# Designing a minibinder against a HEAT repeat domain-containing protein

Our target was a HEAT repeat domain-containing protein from Pseudomonadota.

Target sequence: MNKIQLETPENIEQLKKDAGNKASYKCRFEAVEVLGGFQCQQSTDILFRLMINDKVYAVQELAFRKLQAFGEDVKLPKKKKGHLVKDINKVLGKVRNSLPDNFSSAEFNDKFQTMYPIEHDIYSFEKRNNFDKWVSDVLKSLPKK

Starting binder: MFLLERFLKFFGFESLEEFKEFAEEFDDDEDFMKDLIELLENGDEDDEDAEEKYEQYMRYFSRRYAEKYRARLRERLRRRR

Structure prediction before any mutation:
């Protein structure tokens, strides 16, 4: 049984940076794990805003569970259905158009992450092991240039 | 627009500017107050869940910040004598 401390963690500034890293849900998730051990004002505020507003539902769920463990009266928001990113197919088309012909899946993934890091983070979670297949299917459906 | 007026009236802030001054004094996580202000100003128009988010922010703010605001207001009135 893990104990929750009431003190602000010594590395709170690094945890704030990690919790605000919009390009890596894994980084935010790891920060939430640590913050959940420290029931202080800063940790609680961070956990609350991530529960309400994070774009990756796994981060929202973990923040919610940590807040419940602190004894906060909170409700997990419903998982959004529909469009995670407006016009994501156009985003994928723009990434394709920035690459030479005959690009690899790895080249596409790297370029996507460079050009649209926030969108890449959201869909790397949403699609997980199906990411490459999803990209392929969307690009096949788009008009050729 | 509706959420901002409701929030300010409920907690007794005279203006968004007064709330922002309070927020700068007590918010060690800059993004918490920034996200709240964005919800209050824009949530009606851009977010289907805005009312539910507002209710949760209301309860959270009441528990953790409302007494801090009232204490600050009392100190401000004391300085004006």
């Amino acid at each position: 049984m893990n104990k929750i401390q009431l003190e602000t963690p010594e590395n709170i500034e690094q945890l704030k940076k990690d919790a605000g890293n919009k390009a890596s849900y894994k980084c935010r998730f790891e920060a939430v794990e640590v913050l959940g051990g420290f029931q202080c004002q800063q940790s609680t505020d961070i956990l609350f805003r991530l529960m309400i507003n994070d774009k990756v539902y796994a981060v929202q769920e973990l923040a919610f569970r940590k807040l419940q463990a602190f004894g906060e009266d909170v409700k997990l928001p419903k998982k959004k259905k529909g469009h995670l990113v407006k016009d994501i197919n156009k985003v994928l088309g723009k990434v394709r158009n920035s690459l030479p012909d005959n690009f690899s899946s790895a080249e596409f993934n790297d370029k996507f992450q460079t050009m649209y890091p926030i969108e890449h983070d959201i869909y790397s979670f949403e699609k997980r092991n199906n990411f490459d297949k999803w990209v392929s299917d969307v690009l096949k459906s788009l008009p050729k240039k | 627009m509706f959420l901002l007026e409701r929030f300010l009236k409920f907690f007794g802030f005279e203006s968004l500017e007064e709330f922002k001054e309070f927020a700068e004094e007590f918010d060690d996580d800059e993004d918490f107050m920034k996200d709240l202000i964005e919800l209050l100003e824009n949530g009606d128009e851009d977010d289907e869940d805005a009312e539910e988010k507002y209710e949760q922010y209301m309860r959270y703010f009441s528990r953790r910040y409302a007494e801090k605001y009232r204490a600050r207001l009392r100190e401000r009135l004391r300085r004006r004598r």

Every structure and every shift in binding described here was computed, and none was checked by experiment.

## Helix 4 and the target's Phe48 and Ile52

Our first mutant combined D47H and Q56V, and it ranked far worse than the starting design. The binder's Asp47, in a loop, had only grazed the target's Lys80. Gln56, on binder helix 4, had rested against the target's Phe48, Ile52 and Lys75, hydrogen bonding to that lysine's backbone. A valine side chain cannot make such a bond, but the mutant could not be placed reliably on the target, so the cause stayed uncertain.

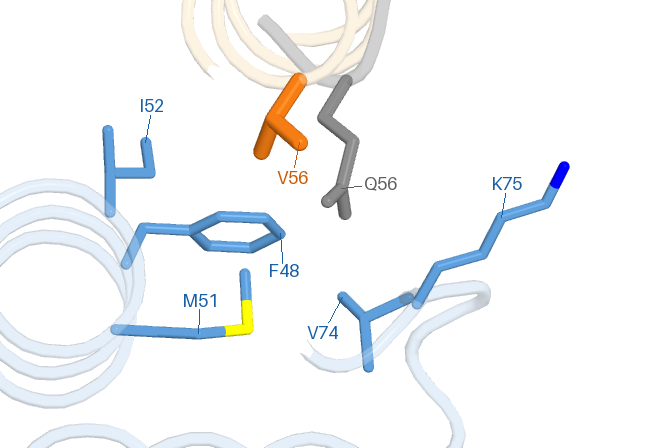
Q56V, with the old side chain gray, the new one orange, and target residues including Phe48, Ile52 and Lys75 blue. In every panel, a dashed line is a polar contact in that particular model; some don't hold up in repeat predictions, and the text doesn't count them.

With Q56E alone, computed binding stayed about the same, and the starting design remained the running best. Glutamate gave up the target's Phe48 but kept Ile52, Lys75 and the backbone hydrogen bond. Nearby, the binder's Arg59 gained a bond to the backbone of target Asp73. Apparently a negative charge was tolerable here in a side chain shaped like glutamine.

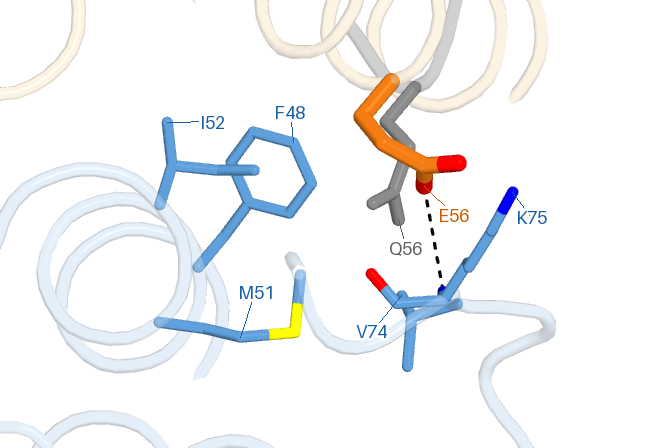
Q56E beside the target's Phe48, Ile52 and Lys75.

One position along, Y57E was predicted to bind more weakly. The tyrosine had lain against the target's Phe48 and Ile52 and hydrogen bonded to Asn53. Glutamate kept Phe48 and formed a salt bridge with target Arg49, but lost Ile52 and Asn53, while the binder's loop residues Asp28 and Asp29 also shed contacts. The new charge pair seemed poor compensation for a ring covering a hydrophobic patch.

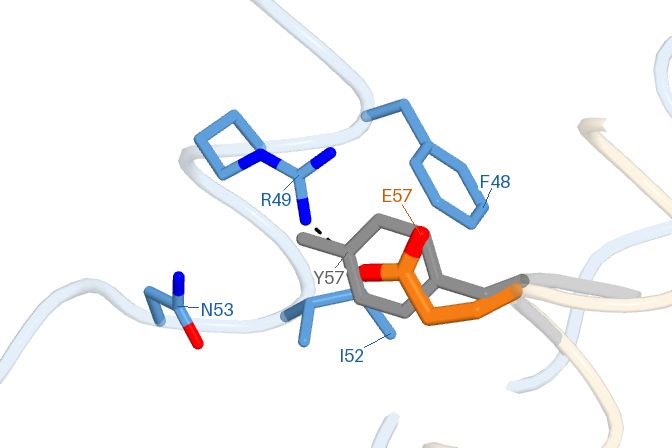
Y57E with the target's Phe48, Arg49, Ile52 and Asn53.

Pairing Q56H with R64K sent computed binding down sharply. His56 preserved the backbone bond to target Lys75 and traded Phe48 for Pro77. Farther along helix 4, Arg64 had hydrogen bonded to the target's Gln41, touched Thr44 and bridged to Glu72; lysine exchanged all that for a salt bridge with target Asp45. Arginine's broad, branched tip may have mattered, though the substitutions were not separated.

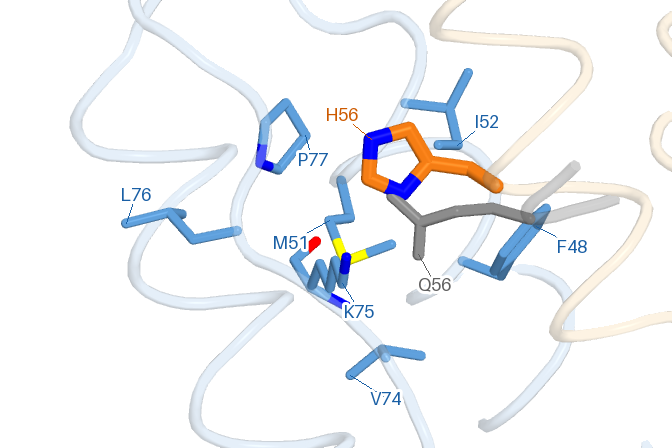
Q56H among the target's Phe48, Ile52, Lys75 and Pro77.

## The aromatic residues facing the target's Asp45 and Phe48

Next came F32A with Y57K, which ranked far worse. Phe32, on binder helix 3, had sat against the target's Asp45, Phe48 and Arg49, sharing Phe48 with the binder's Tyr57. Removing both rings plausibly stripped away much of the hydrophobic interface, but no dependable model of the complex emerged to show us.

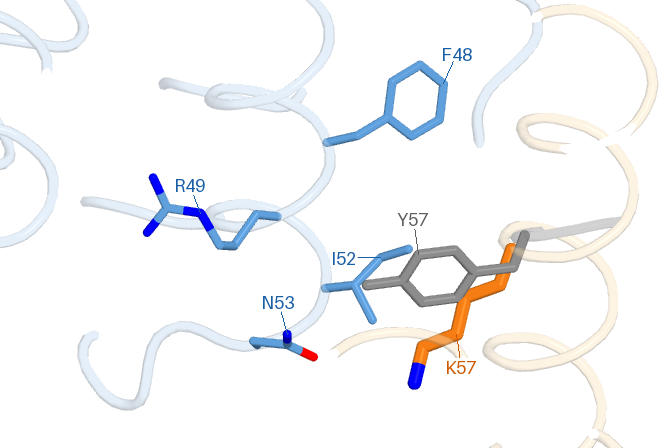
Y57K near the target's Phe48, Arg49, Ile52 and Asn53.

What about F32D by itself? Predicted affinity decreased greatly. The ring's contacts disappeared, and the new carboxylate lay near the like charge of target Asp45. The whole binder shifted, and its loop let go of the target's Lys16, Gln42 and Ile46. Here we could trace the loss to position 32, probably through both missing bulk and repulsion.

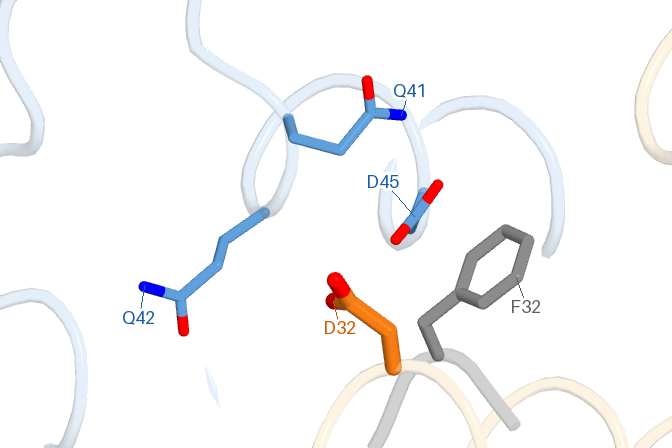
F32D, with the old binder overlaid on the new pose, near the target's Gln41, Gln42 and Asp45.

On helix 4, Q56L and Y60F together made the modelled interaction much weaker. Tyr60 had contacted the target's Thr44, Asp45 and Phe48, hydrogen bonding to both the side chain and backbone of Asp45. Phenylalanine, lacking the hydroxyl, kept only Thr44 and Phe48. Leu56 likewise touched target Lys75 without bonding to it, and the binder moved. This suggested that polar groups helped hold the hydrophobic surfaces in register.

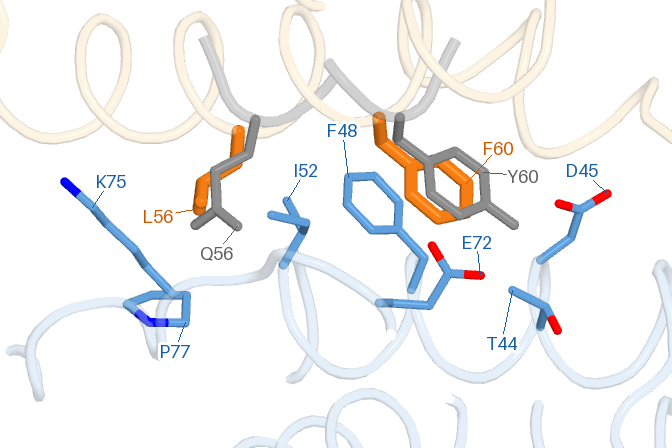
Y60F and Q56L with the target's Thr44, Asp45, Phe48, Ile52 and Lys75.

The helix 3 mutant carrying F32Y and D35E was predicted to bind far more weakly. Tyr32 stayed against the target's Phe48 and Arg49 but left Asp45. Glu35 retained the aspartate's hydrogen bond to target Asn53 and added a salt bridge to Arg49, while the binder's Asp31 lost its own bridge to that arginine. These modest rearrangements did not readily explain so large a drop.

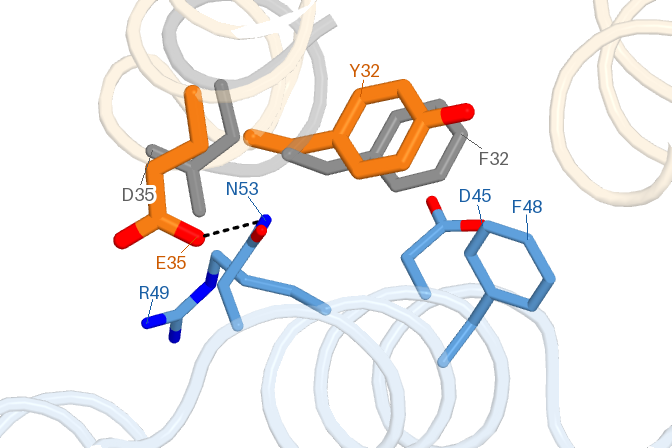
F32Y and D35E facing the target's Asp45, Phe48, Arg49 and Asn53.

## The acidic loop before helix 3, together with helix 4

Still working from the starting design, we came to D29H with R63L, and computed binding went down. In the binder's loop, Asp29 had touched the target's Ile46 and paired with Arg49; histidine turned instead to the target's Gln41 and Asp45. Leu63 made no lasting contact where arginine had bridged to target Glu72. Either lost charge pair could have contributed.

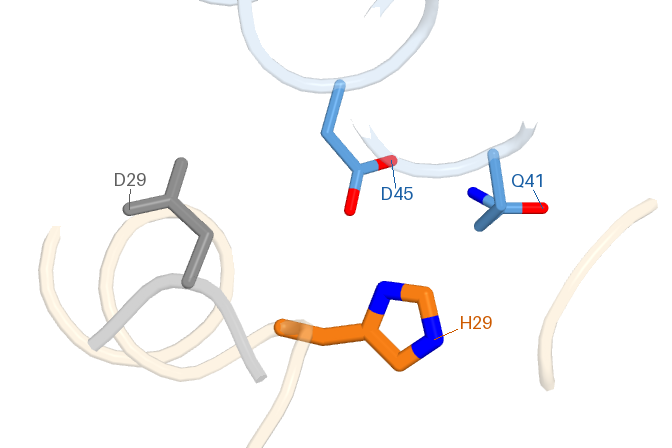
D29H, with the old binder overlaid on the new pose, beside the target's Gln41 and Asp45.

The neighbouring substitutions D28Y and D29I ranked worse. Tyr28 leaned on the target's Gln41 and Gln42 but lacked the bond that the backbone of Asp28 had made to target Lys16. Ile29 merely brushed target Asp45, and neither it nor the binder's Asp31 now bridged to target Arg49. Bulkier, greasier side chains seemed a poor trade for these acids.

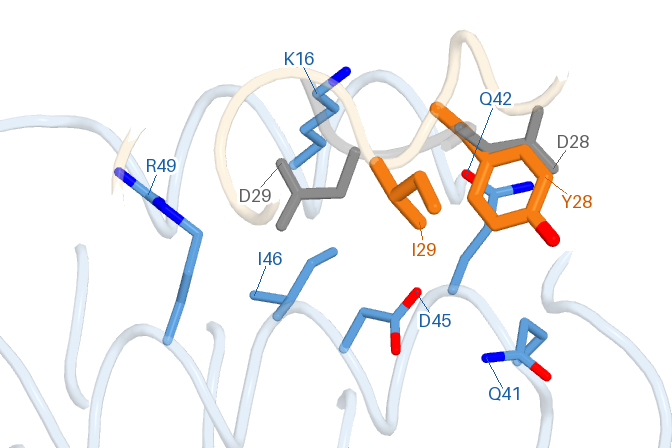
D28Y and D29I among the target's Lys16, Gln41, Gln42, Asp45 and Arg49.

With D29E and E52R, predicted affinity decreased. Glu29 kept the negative charge, yet the longer side chain left target Arg49 and ended up near the acidic Asp45. On helix 4, Glu52 had paired with target Lys75, whereas arginine lay beside target Lys78. Each substitution thus exchanged an attraction for a likely repulsion, even the one that looked conservative.

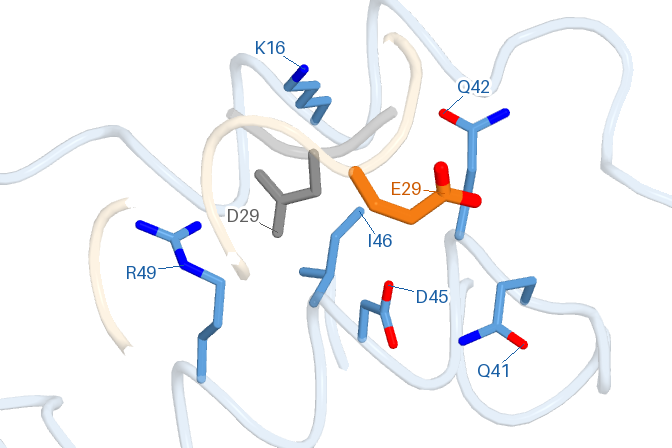
D29E with the target's Gln41, Asp45, Ile46 and Arg49.

D29N accompanied by Y60E ranked far worse. Asn29 touched target Gln41 in place of Ile46 and Arg49. Glu60 still reached target Phe48, but it lost the tyrosine's hydrogen bonds to Asp45 and approached the like charge of target Glu72. The binder shifted, as it had in the mutant containing Y60F. That fitted an anchoring role for Tyr60, although both mutants carried another substitution.

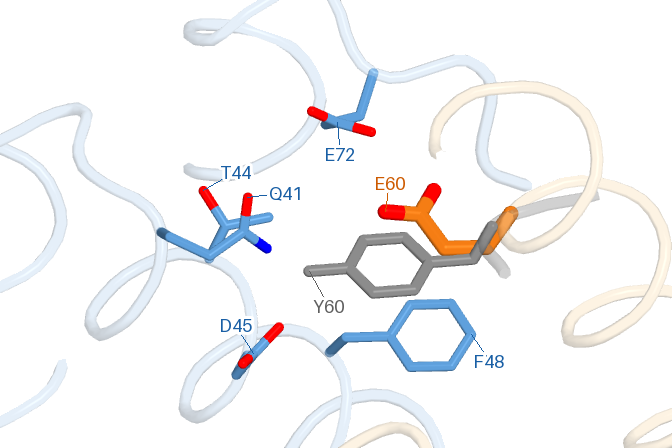
Y60E near the target's Thr44, Asp45, Phe48 and Glu72.

## Around the target's Arg49 and Asn53

The single substitution Y57R weakened the modelled interaction. Arginine maintained the contact with target Ile52 and the hydrogen bond to Asn53, but lost Phe48. Recall that glutamate here had kept Phe48 and lost the others. With either charge ranking worse, tyrosine's advantage probably lay in spanning the hydrophobic patch while offering a polar tip.

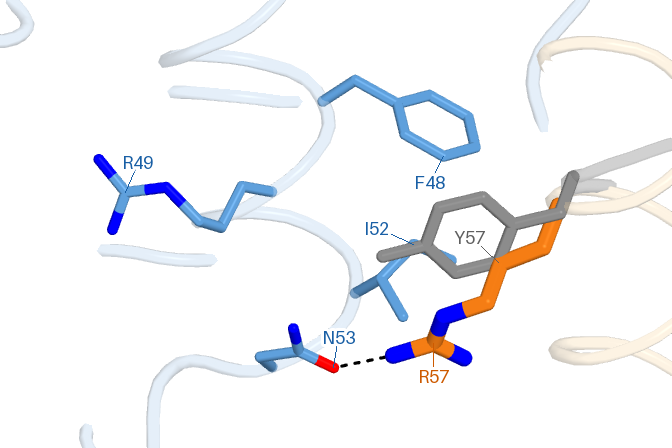
Y57R facing the target's Phe48, Arg49, Ile52 and Asn53.

D35E accompanied by R59K was predicted to bind more tightly, and it became the running best. Glu35 kept the hydrogen bond to target Asn53, and its extra length let it lie along Arg49 and form a salt bridge. On helix 4, Lys59 paired with target Asp73, which arginine had scarcely reached. Either bridge, or both, might account for the gain. Since D35E had also appeared with F32Y, that earlier loss now looked more likely to involve Tyr32.

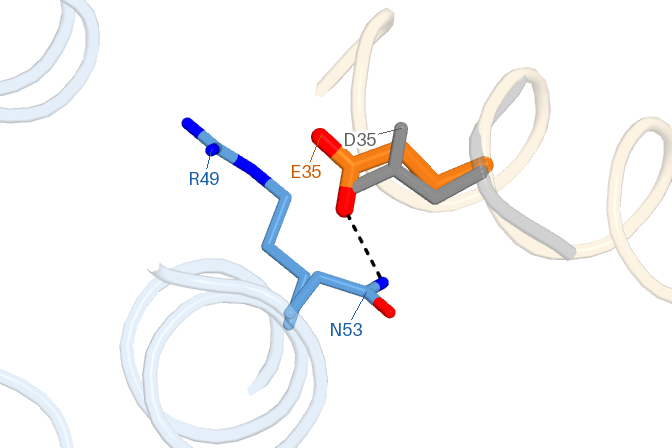
D35E beside the target's Arg49 and Asn53.

## Helix 2 and the rim of the interface

On that background, D27V increased predicted affinity and was carried forward into the new running best. The binder's loop residue Asp27 had made no stable target contact, and valine only skimmed target Asp45. Removing a negative charge near that acid may have eased repulsion. The contacts offered little explanation, however, especially as the binder's Lys53 now sat near the like charge of target Lys80.

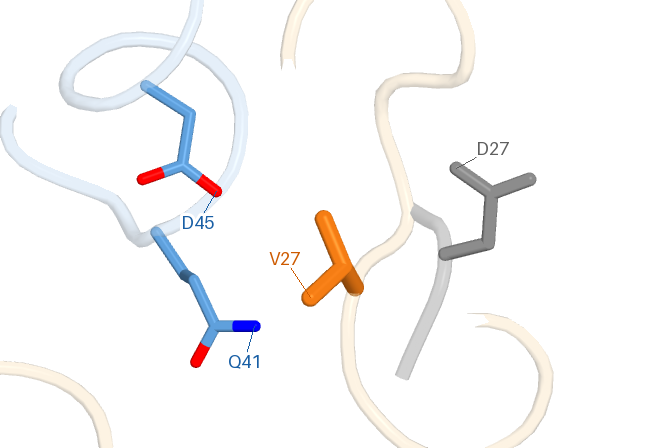
D27V near the target's Gln41 and Asp45.

Adding F26A and D31L left computed binding essentially unchanged, so neither was kept. Phe26, on binder helix 2, had bonded through its backbone to target Gln41, and alanine held no steady contact. On helix 3, Leu31 stayed against target Arg49 without the aspartate's salt bridge. New contacts, from binder Glu35 to target Asn53 and binder Gln56 to target Phe48, may have offset the losses.

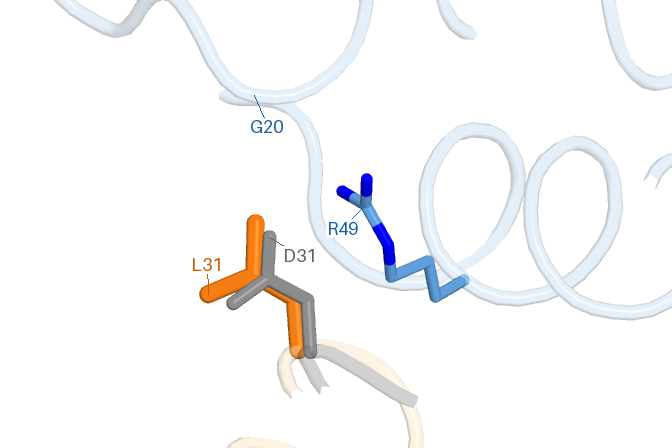
D31L with the target's Gly20 and Arg49.

K20I, on helix 2, ranked about level with the running best and was not adopted. Neither lysine nor isoleucine engaged the target consistently, although the binder's Glu35 again settled against target Asn53. Even a switch from charged to hydrophobic seemed to matter little away from the interface.

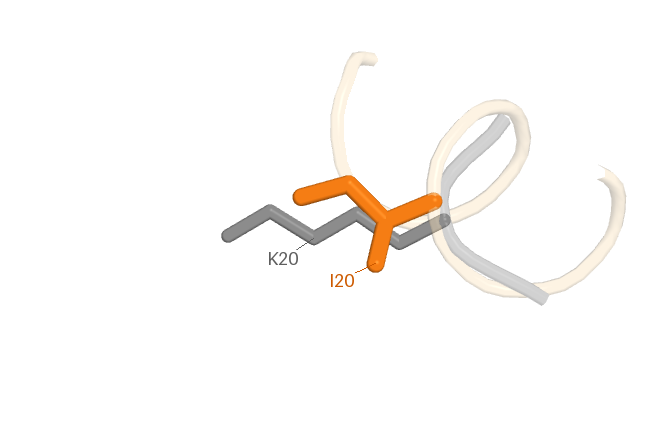
K20I, with no target residue near enough to be drawn.

When R63K was combined with Y65R on helix 4, the modelled interaction got weaker. Lys63 preserved the salt bridge to target Glu72. Tyr65 had hydrogen bonded to the target's Gln41 and Asp45, but arginine found no stable partner, despite a charge that might have suited Asp45. The binder's Tyr60 and Arg64 also lost packing against the target's Asp45 and Thr44, respectively. The contacts pointed toward position 65.

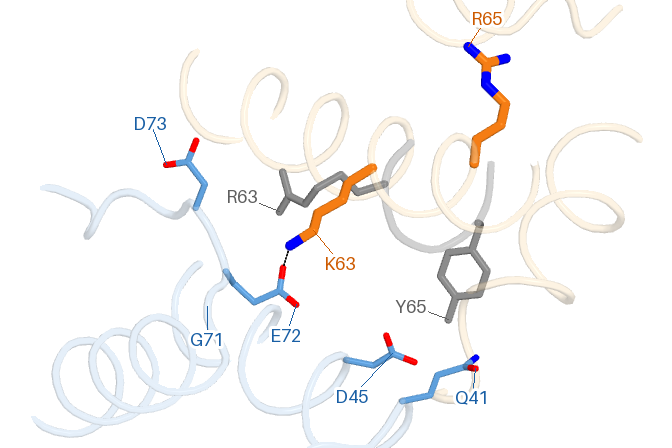
R63K and Y65R among the target's Gln41, Asp45, Glu72 and Asp73.

D31L with R63K produced no appreciable change in predicted affinity, and the running best stood. Leu31 again rested on target Arg49 without a salt bridge, and Lys63 again paired with target Glu72. The binder's Lys53 also no longer crowded target Lys80. Because R63K was tolerated here, Y65R became the likelier cause of the previous decline.

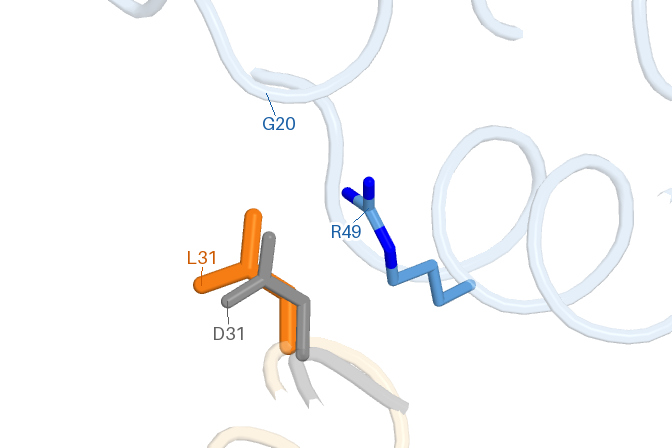
D31L beside the target's Gly20 and Arg49.

## The interface as a whole

The best design overall carried D27V, D35E and R59K. It ranked better than the start, and its interface was predicted with confidence.

Final binder: MFLLERFLKFFGFESLEEFKEFAEEFVDDEDFMKELIELLENGDEDDEDAEEKYEQYMKYFSRRYAEKYRARLRERLRRRR

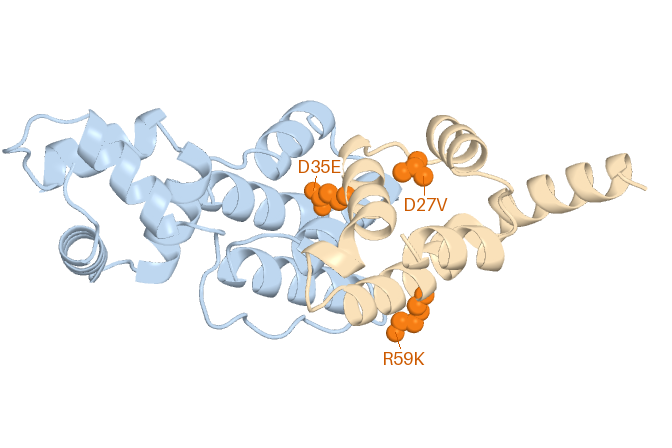
The whole final complex, with the target pale blue, the binder pale orange and side chains that differ from the start as orange spheres.

So what did this target want? The predictions favored an aromatic centre over its Phe48: phenylalanine at binder position 32, and tyrosines at 57 and 60 bonding to target Asn53 and Asp45. Beside these, they favored tyrosine at 65, probably arginine at 64, and glutamine or glutamate at 56 to reach the backbone of target Lys75.

Around that centre, they favored matched charges: binder Asp29 and Glu35 toward target Arg49, Glu52 toward target Lys75, Lys59 toward target Asp73, and arginine or lysine at 63 toward target Glu72. These charge preferences came from paired substitutions, so their individual weights remained uncertain. Valine was preferred over aspartate at binder position 27, while positions 20, 26 and 31 tolerated the replacements tried.

The changes to avoid, by these predictions, were replacing the central rings with charged side chains, stripping out the hydrogen bonding groups among them, and pointing acids at the target's Asp45 or Glu72.